# Side-chain replacements in an antibody Fv directed at SRP19

An arginine projects from a helix of the signal recognition particle 19 kDa protein (SRP19) of Thermoprotei, and in the starting model both chains of an antibody Fv converged on it. All structures and binding outcomes described here were computed, and none was measured experimentally.

Target sequence: MRNTQQRKIIIWPVYFDSRYPRKGGRRAPLSFSVENPSLDLIAKAARASGLKIIIDENSKHPKTWFDSKGRIIVYTDLKKSEVIKRIGRELRNICRKERKK

Starting Fv: VH: DVQLQESGPSLVKPSQTLSLTCSVTGDSIRGKQWSWIRKFPGNRLEYMGYVSSKGNTFYNPSLKSRISITRDTSKNQYYLDLNSVTTEDTATYYCANGNGYYWGQGTLVTVSA VL: DIVLTQSPATLSVTPGNSVSLSCRASQSVYDILHWYQQKSHESPRLLIKFATTLGSGIPSRFSGSGSGTDFTLSINSVETEDFGMYFCQQLLTLLDTFGGGTKLEIK

Structure prediction before any mutation:
């Protein structure tokens, strides 16, 4: 059986950015947030949680300018709040391991 | 600790349906994604597809709608059906969790007359 | 599809020596790439997750490096239990793909 109607959930890096209050775009609790998370870090956390994704880069300058930051598209039938929670949990795990180095 | 175990027949005749079961222990399959992968003779690995948290699926286009992945959350199992098999479907079949951290031990399925 | 090309196909090594295995992607996969070891008649064993992070319980003689399109698995001072097949896997897209493998064998 083939199912081509999987839901698409848009996830922006700002959702997990501890520099911003919720009014400023953050959607995850601070305990699941990091400072200025990159798009590839968010993608990594999503894959670590087992979620299937596509990266949607909106970069104007591929050489390091990332003012627009891009987004990921999560293909899931989970609710968006659950997706954010799962990504945030994995972000915290990644950051703990990087601090130990 | 999550453990996965494949089960099913080791021999299937051409044109028949190959049917396998993955039994999961140590975690619930509810709310998570679960994959099937196969390894051909000659060591080529092929991702076959996954079943998502509510039963929706994604299949490798190379399997041309021959594939079906389903689940039964009450048994904590998910399943592979591959229709109209040929000898080229002879492979070791693995189940795995969505992030690739846990794999079953694999089951060799031979397609032969 | 993202094609992963592993080289060499076979690598003969004397135990105690160090080796490096290559995985190249046809387009950037960032660091969303795993390395697996598979010995005869066993399931794949996760060695390195996300290009550089050591899997749980994996000896420190294994390490991974690279990002984008060019990735390396290194084994420092190969031991006899390390012989077998090694695969890379990209997990960036909806369709995961695997490299063709490198067979590590005793010289």
């Amino acid at each position: 059986m083939r199912n081509t109607q999987q839901r698409k959930i848009i996830i922006w890096p700002v959702y997990f950015d501890s520099r911003y209050p919720r009014k400023g775009g953050r959607r995850a609790p601070l305990s699941f947030s990091v400072e200025n998370p990159s798009l590839d870090l968010i993608a990594k956390a999503a894959r670590a949680s087992g979620l299937k994704i596509i990266i949607d880069e909106n970069s104007k300058h591929p050489k390091t300018w990332f003012d627009s930051k891009g987004r990921i598209i999560v293909y899931t039938d989970l609710k968006k709040s659950e997706v954010i929670k799962r990504i945030g949990r994995e972000l915290r795990n990644i950051c703990r391991k990087e601090r130990k180095k | 600790d999550v453990q996965l175990q494949e089960s099913g027949p080791s021999l299937v005749k051409p044109s028949q349906t190959l049917s396998l079961t993955c039994s999961v222990t140590g975690d619930s399959i509810r709310g998570k994604q679960w994959s099937w992968i196969r390894k051909f003779p000659g060591n080529r690995l092929e991702y076959m597809g996954y079943v998502s948290s509510k039963g929706n699926t994604f299949y490798n286009p190379s399997l041309k709608s021959r594939i079906s992945i389903t689940r039964d959350t009450s048994k904590n199992q998910y399943y592979l059906d591959l229709n109209s098999v040929t000898t080229e479907d002879t492979a070791t079949y693995y189940c795995a969790n969505g992030n690739g951290y846990y794999w079953g031990q694999g089951t060799l399925v031979t397609v032969s007359a | 599809d993202i094609v992963l090309t592993q080289s060499p196909a076979t690598l003969s090594v004397t135990p105690g020596n160090s080796v490096s295995l290559s995985c190249r992607a046809s387009q950037s996969v960032y660091d969303i790439l795993h390395w697996y070891q598979q010995k005869s008649h066993e399931s794949p064993r996760l060695l390195i997750k996300f290009a550089t992070t050591l899997g749980s319980g994996i000896p420190s003689r294994f390490s991974g490096s690279g990002s984008g399109t060019d990735f390396t698995l290194s084994i420092n001072s190969v031991e006899t239990e390390d012989f077998g097949m090694y695969f890379c896997q990209q997990l960036l897209t909806l369709l995961d793909t695997f490299g063709g493998g490198t067979k590590l064998e005793i010289k």

Residues are numbered sequentially along each chain; those labelled heavy or light belong to the antibody. The arginine, target R47, formed a salt bridge with light D96, as did target K52, while the heavy CDR-H2 loop met target D77. Each variant was built on, and compared with, the best design so far, termed the baseline.

## 1. Light Y30Q and K49Y

Combining light Y30Q with light K49Y had a large negative predicted effect. Light Y30 had rested against target D40 and I55 and hydrogen-bonded to E57, while light K49 lay near the like-charged target K97. The variant could not be placed reliably. Losing the aromatic ring may have outweighed any relief of repulsion, but the replacements were not separated.

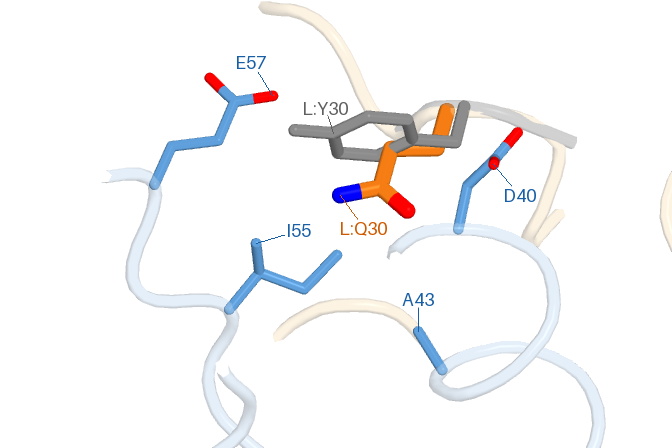
Light Y30Q overlaid on the earlier pose, with the old side chain in gray, the new in orange and target D40, A43, I55 and E57 in blue. These views use one predicted model apiece and draw its polar contacts as dashes; only those that persist from model to model count as bonds in the text.

## 2. Heavy Y50H and Y101K

Predicted affinity fell sharply with heavy Y50H and Y101K. Heavy Y50 had contacted target Q6 and K52, hydrogen-bonding to the former, whereas heavy Y101 only grazed target A48. No dependable binding arrangement emerged, leaving the cause unresolved.

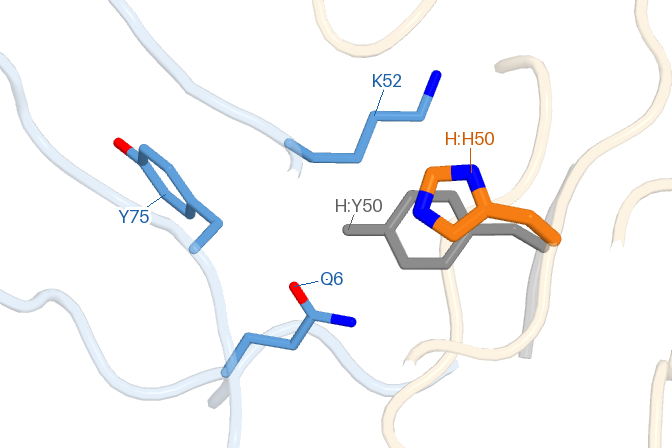
Heavy Y50H overlaid on the earlier pose, beside target Q6, K52 and Y75.

## 3. Heavy Y50L and S53A

For heavy Y50L with S53A, the predicted effect was positive. The leucine gave up target Q6 but still lay against K52, whose long aliphatic stem suits a nonpolar neighbour. The alanine lost serine's side-chain hydrogen bond to target D77, keeping the backbone bond and the contact with L78. Both hydroxyls thus appeared dispensable, and the pair entered the baseline.

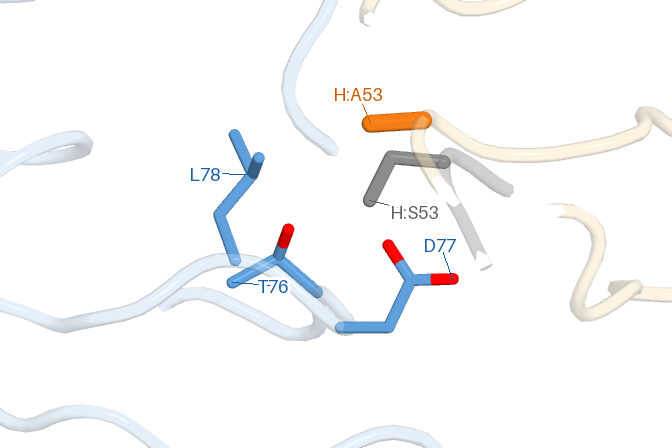
Heavy S53A beside target T76, D77 and L78.

## 4. Light D31S

Light D31S alone raised predicted affinity. In CDR-L1, the aspartate had formed a salt bridge with target K44 but also sat close to the acidic target D40. Serine surrendered the bridge and hydrogen-bonded to D40 instead. Turning a repulsion into a hydrogen bond was apparently worth more than the ion pair, and the replacement was carried forward.

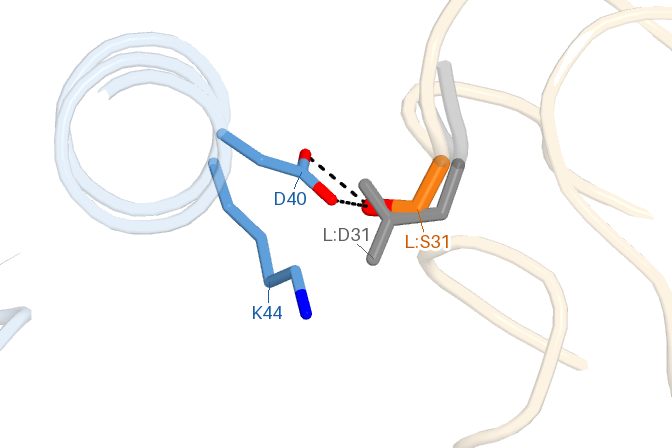
Light D31S with target D40 and K44.

## 5. Heavy G55Y

Heavy G55Y left predicted affinity essentially unchanged. The glycine had skimmed target D77, and the tyrosine added only glancing contacts near the target's N-terminus. Heavy Q33 gained hydrogen bonds to the target backbone while heavy S52 and A53 lost theirs to D77, changes that may have cancelled. The baseline stood.

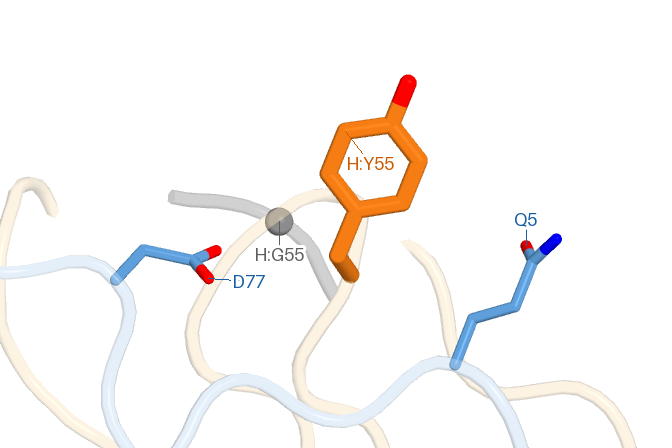
Heavy G55Y near target Q5 and D77, with the old binder overlaid on the new pose.

## 6. Heavy K54N and N56K

The predicted effect of heavy K54N with N56K was strongly negative. Heavy N56 had hydrogen-bonded to target R2, Q5 and D77, but lysine hardly reached the surface. Heavy positions 53 and 54 also lost their backbone bonds to D77. This aspartate seemed to need short, well-placed donors more than a nearby positive charge.

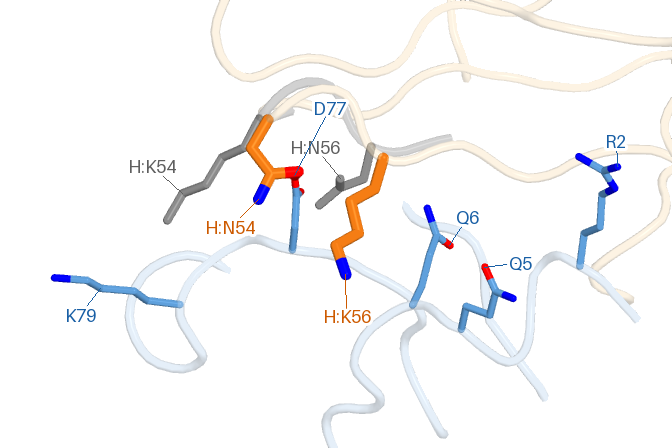
Heavy N56K and K54N with target R2, Q5, Q6, D77 and K79.

## 7. Heavy G98R and light L91I

Heavy G98R together with light L91I caused a steep fall in predicted affinity. Both positions bordered target R47: the CDR-H3 glycine loosely, the CDR-L3 leucine through packing and a backbone hydrogen bond. The complex could no longer be modelled with confidence. A second arginine could have crowded and repelled R47, although the β-branched isoleucine may also have contributed.

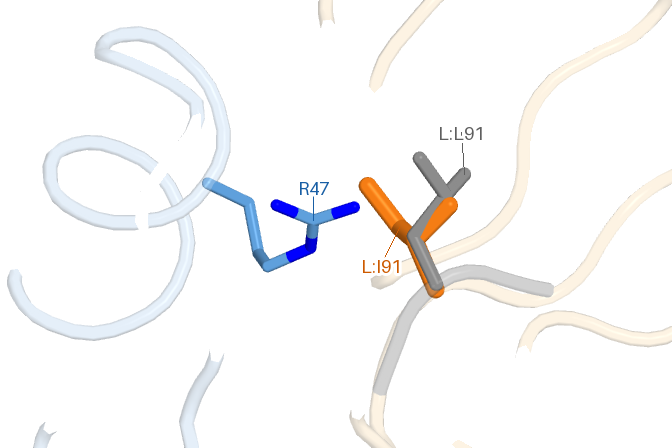
Light L91I overlaid on the earlier pose, next to target R47.

## 8. Heavy N56S and light L92S

Predicted affinity rose with heavy N56S and light L92S. Heavy S56 lost the bond to target R2 but preserved those to D77 and the Q5 backbone, as a compact donor can. Light S92 largely withdrew from target I55. Elsewhere, heavy Q33 gained a hydrogen bond to the target S49 backbone, and heavy Y47 one to target K52. Both serines joined the baseline, their separate contributions unknown.

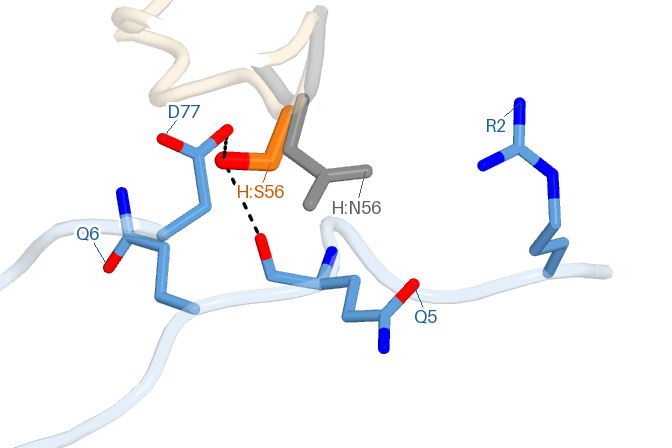
Heavy N56S among target R2, Q5, Q6 and D77.

## 9. Heavy F58V and N99D

Heavy F58V with N99D had a negative predicted effect. The valine touched target Q6 instead of flanking K52 as phenylalanine had. Heavy N99 had hydrogen-bonded to the target A48 backbone, a bond that aspartate, lacking the amide donor, did not maintain. Heavy Q33 also lost its bonds to the target S49 and G50 backbone, so several losses could explain the result.

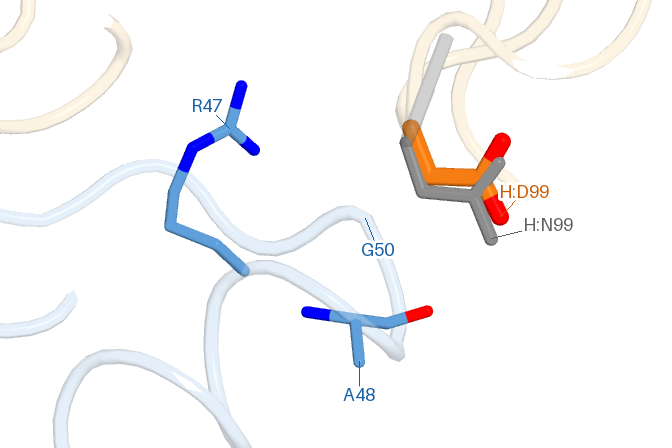
Heavy N99D near target R47, A48 and G50.

## 10. Heavy G31E and light L91E

With heavy G31E and light L91E, predicted affinity fell. Heavy position 31 kept its backbone bond to target R86. Light E91 formed a salt bridge with target R47 but lost leucine's backbone bond to it. Since light D96 already paired with R47, another carboxylate may not have repaid the cost of shedding its water.

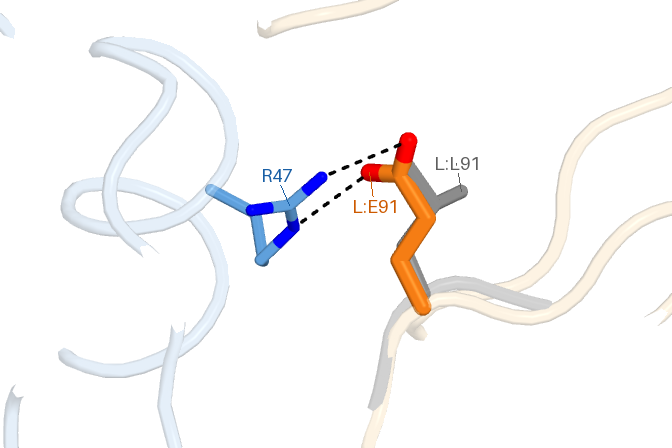
Light L91E and target R47.

## 11. Heavy S52A

The predicted effect of heavy S52A was neutral. In this baseline the serine no longer hydrogen-bonded to target D77, and alanine merely brushed D77 and Q6. The hydroxyl apparently contributed little, and the baseline was retained.

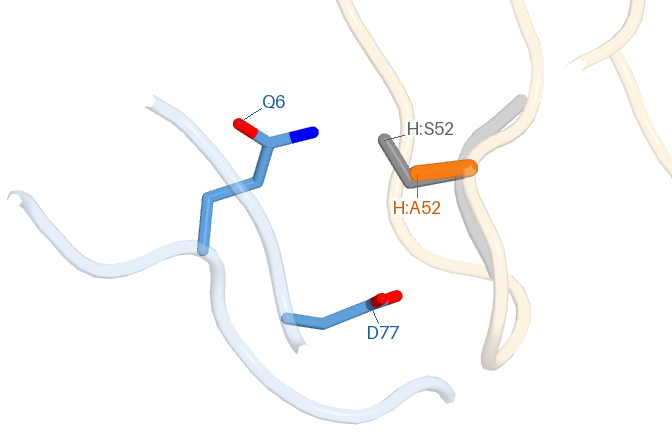
Heavy S52A beside target Q6 and D77.

## 12. Heavy G31Y and light L94P

Heavy G31Y paired with light L94P made no appreciable difference to predicted affinity. The tyrosine preserved the backbone bond to target R86 and added no contact. Proline, lacking an amide hydrogen, lost the main-chain bond to target I53, along with the packing against K52, but still lay against I53, I54 and Y75. That nonpolar contact may have sufficed. Neither replacement was adopted.

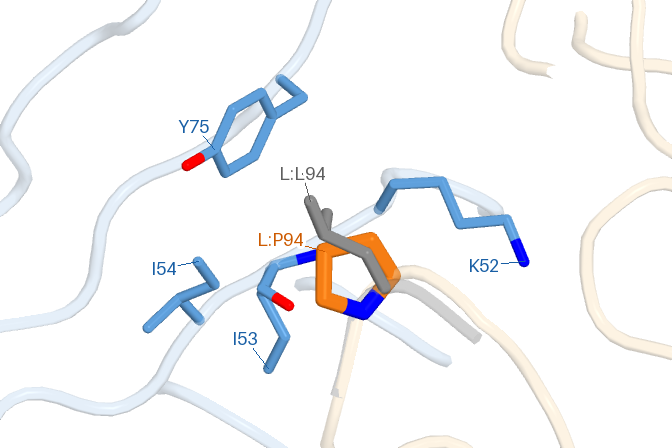
Light L94P against target K52, I53, I54 and Y75.

## 13. Heavy G98K

On its own, heavy G98K had a large negative predicted effect. Glycine had only lightly touched target R47 and G50, yet with lysine no credible complex was obtained. The sparse contacts probably marked a tight space, in which a long cation beside R47 was especially unsuitable.

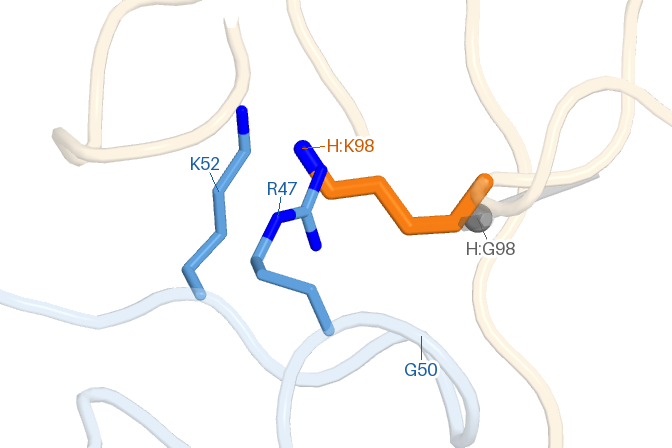
Heavy G98K overlaid on the earlier pose, near target R47, G50 and K52.

## 14. Heavy A53Y and light F50N

Predicted affinity declined with heavy A53Y and light F50N. The tyrosine reached target S49, L51 and R86 but forfeited the backbone bond to D77. In CDR-L2, light F50 had covered target K44, R47 and A48, whereas asparagine touched only K44. The new contacts seemingly did not offset these losses.

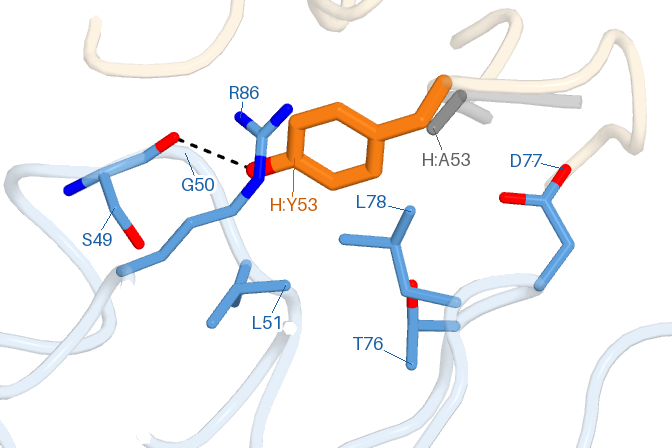
Heavy A53Y with target S49, G50, L51, D77, L78 and R86.

## 15. Heavy G98H and light I32V

Heavy G98H with light I32V lowered predicted affinity greatly. The histidine hydrogen-bonded to target R47 and pressed against G50, while heavy Q33 lost its packing on G50 and its bond to S49. The shorter light V32 retained target R47 but lost A43 and K44. Crowding at heavy position 98 would agree with the arginine and lysine variants, though thinner helix packing may have added to it.

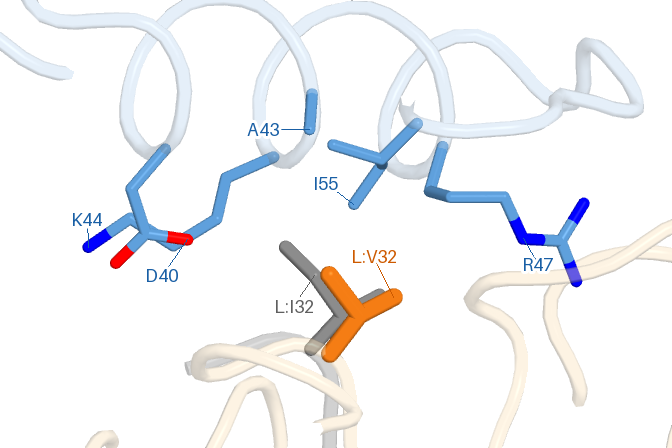
Light I32V facing target D40, A43, K44, R47 and I55.

## 16. Heavy G31N and light S92F

The predicted effect was negative for heavy G31N with light S92F. The backbone bond from heavy position 31 to target R86 persisted, and the phenylalanine restored packing against target I55. As no contact was lost, the contacts did not explain the decline.

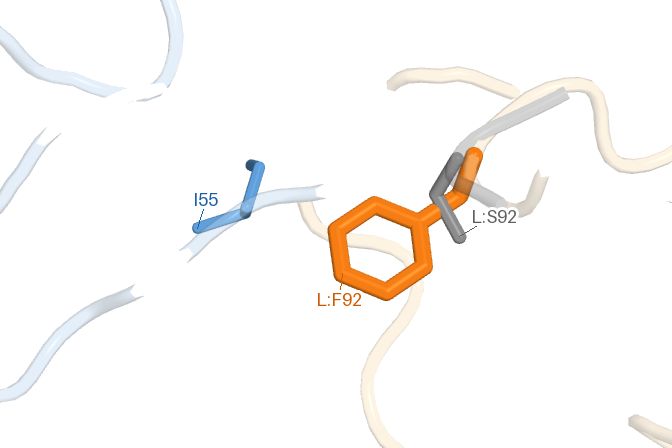
Light S92F beside target I55.

## 17. Light L94V

Predicted affinity held steady with light L94V. Valine no longer packed against target K52 and I53, but it kept the backbone hydrogen bonds to both and the contacts with I54 and Y75. As with proline, a smaller nonpolar residue seemed adequate, and the baseline remained.

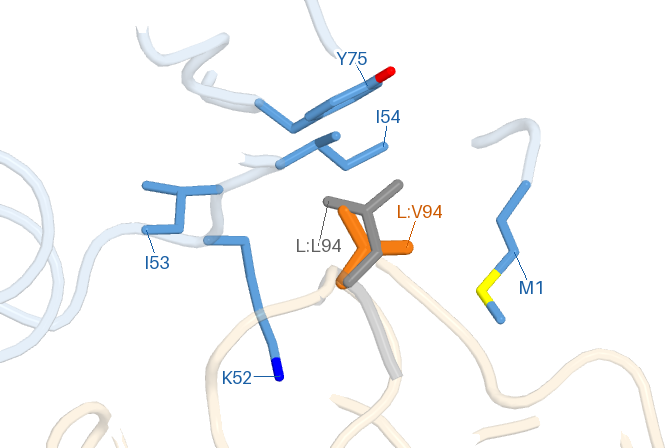
Light L94V with target M1, K52, I53, I54 and Y75.

## The resulting design

The best design was variant 8, carrying heavy Y50L, S53A and N56S with light D31S and L92S. Its predicted affinity was far above that of the starting Fv, and its interface was modelled with confidence.

Final Fv: VH: DVQLQESGPSLVKPSQTLSLTCSVTGDSIRGKQWSWIRKFPGNRLEYMGLVSAKGSTFYNPSLKSRISITRDTSKNQYYLDLNSVTTEDTATYYCANGNGYYWGQGTLVTVSA VL: DIVLTQSPATLSVTPGNSVSLSCRASQSVYSILHWYQQKSHESPRLLIKFATTLGSGIPSRFSGSGSGTDFTLSINSVETEDFGMYFCQQLSTLLDTFGGGTKLEIK

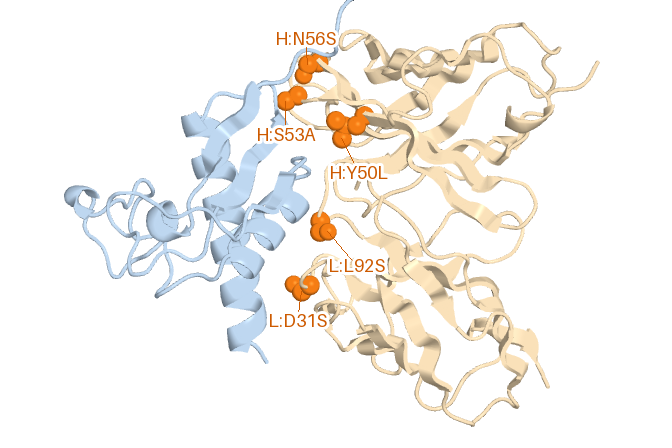
The final complex, with the target in pale blue, the binder in pale orange and side chains differing from the start as orange spheres.

## What the predictions favored

On the target helix bearing R47, the predictions favored nonpolar cover from light I32, F50 and L91, with heavy N99 donating a hydrogen bond to the target A48 backbone. Light D96 paired with target R47 and K52, and heavy Y47, L50 and F58 flanked the latter. Light Y30 met target I55 and E57, while light position 94 accepted leucine, valine or proline against target I54 and Y75. Many of these roles were inferred from contacts or paired replacements.

The acidic target residues were best met by small, neutral donors: serine at light position 31 for D40, and the CDR-H2 backbone with heavy S56 for D77.

The clearest things to avoid were a carboxylate beside target D40 and bulk at heavy position 98, where every variant departing from glycine had much lower predicted affinity. Variants with lysine at heavy position 56, a further acid near target R47 or phenylalanine at light position 92 were also disfavored, although each carried a second replacement.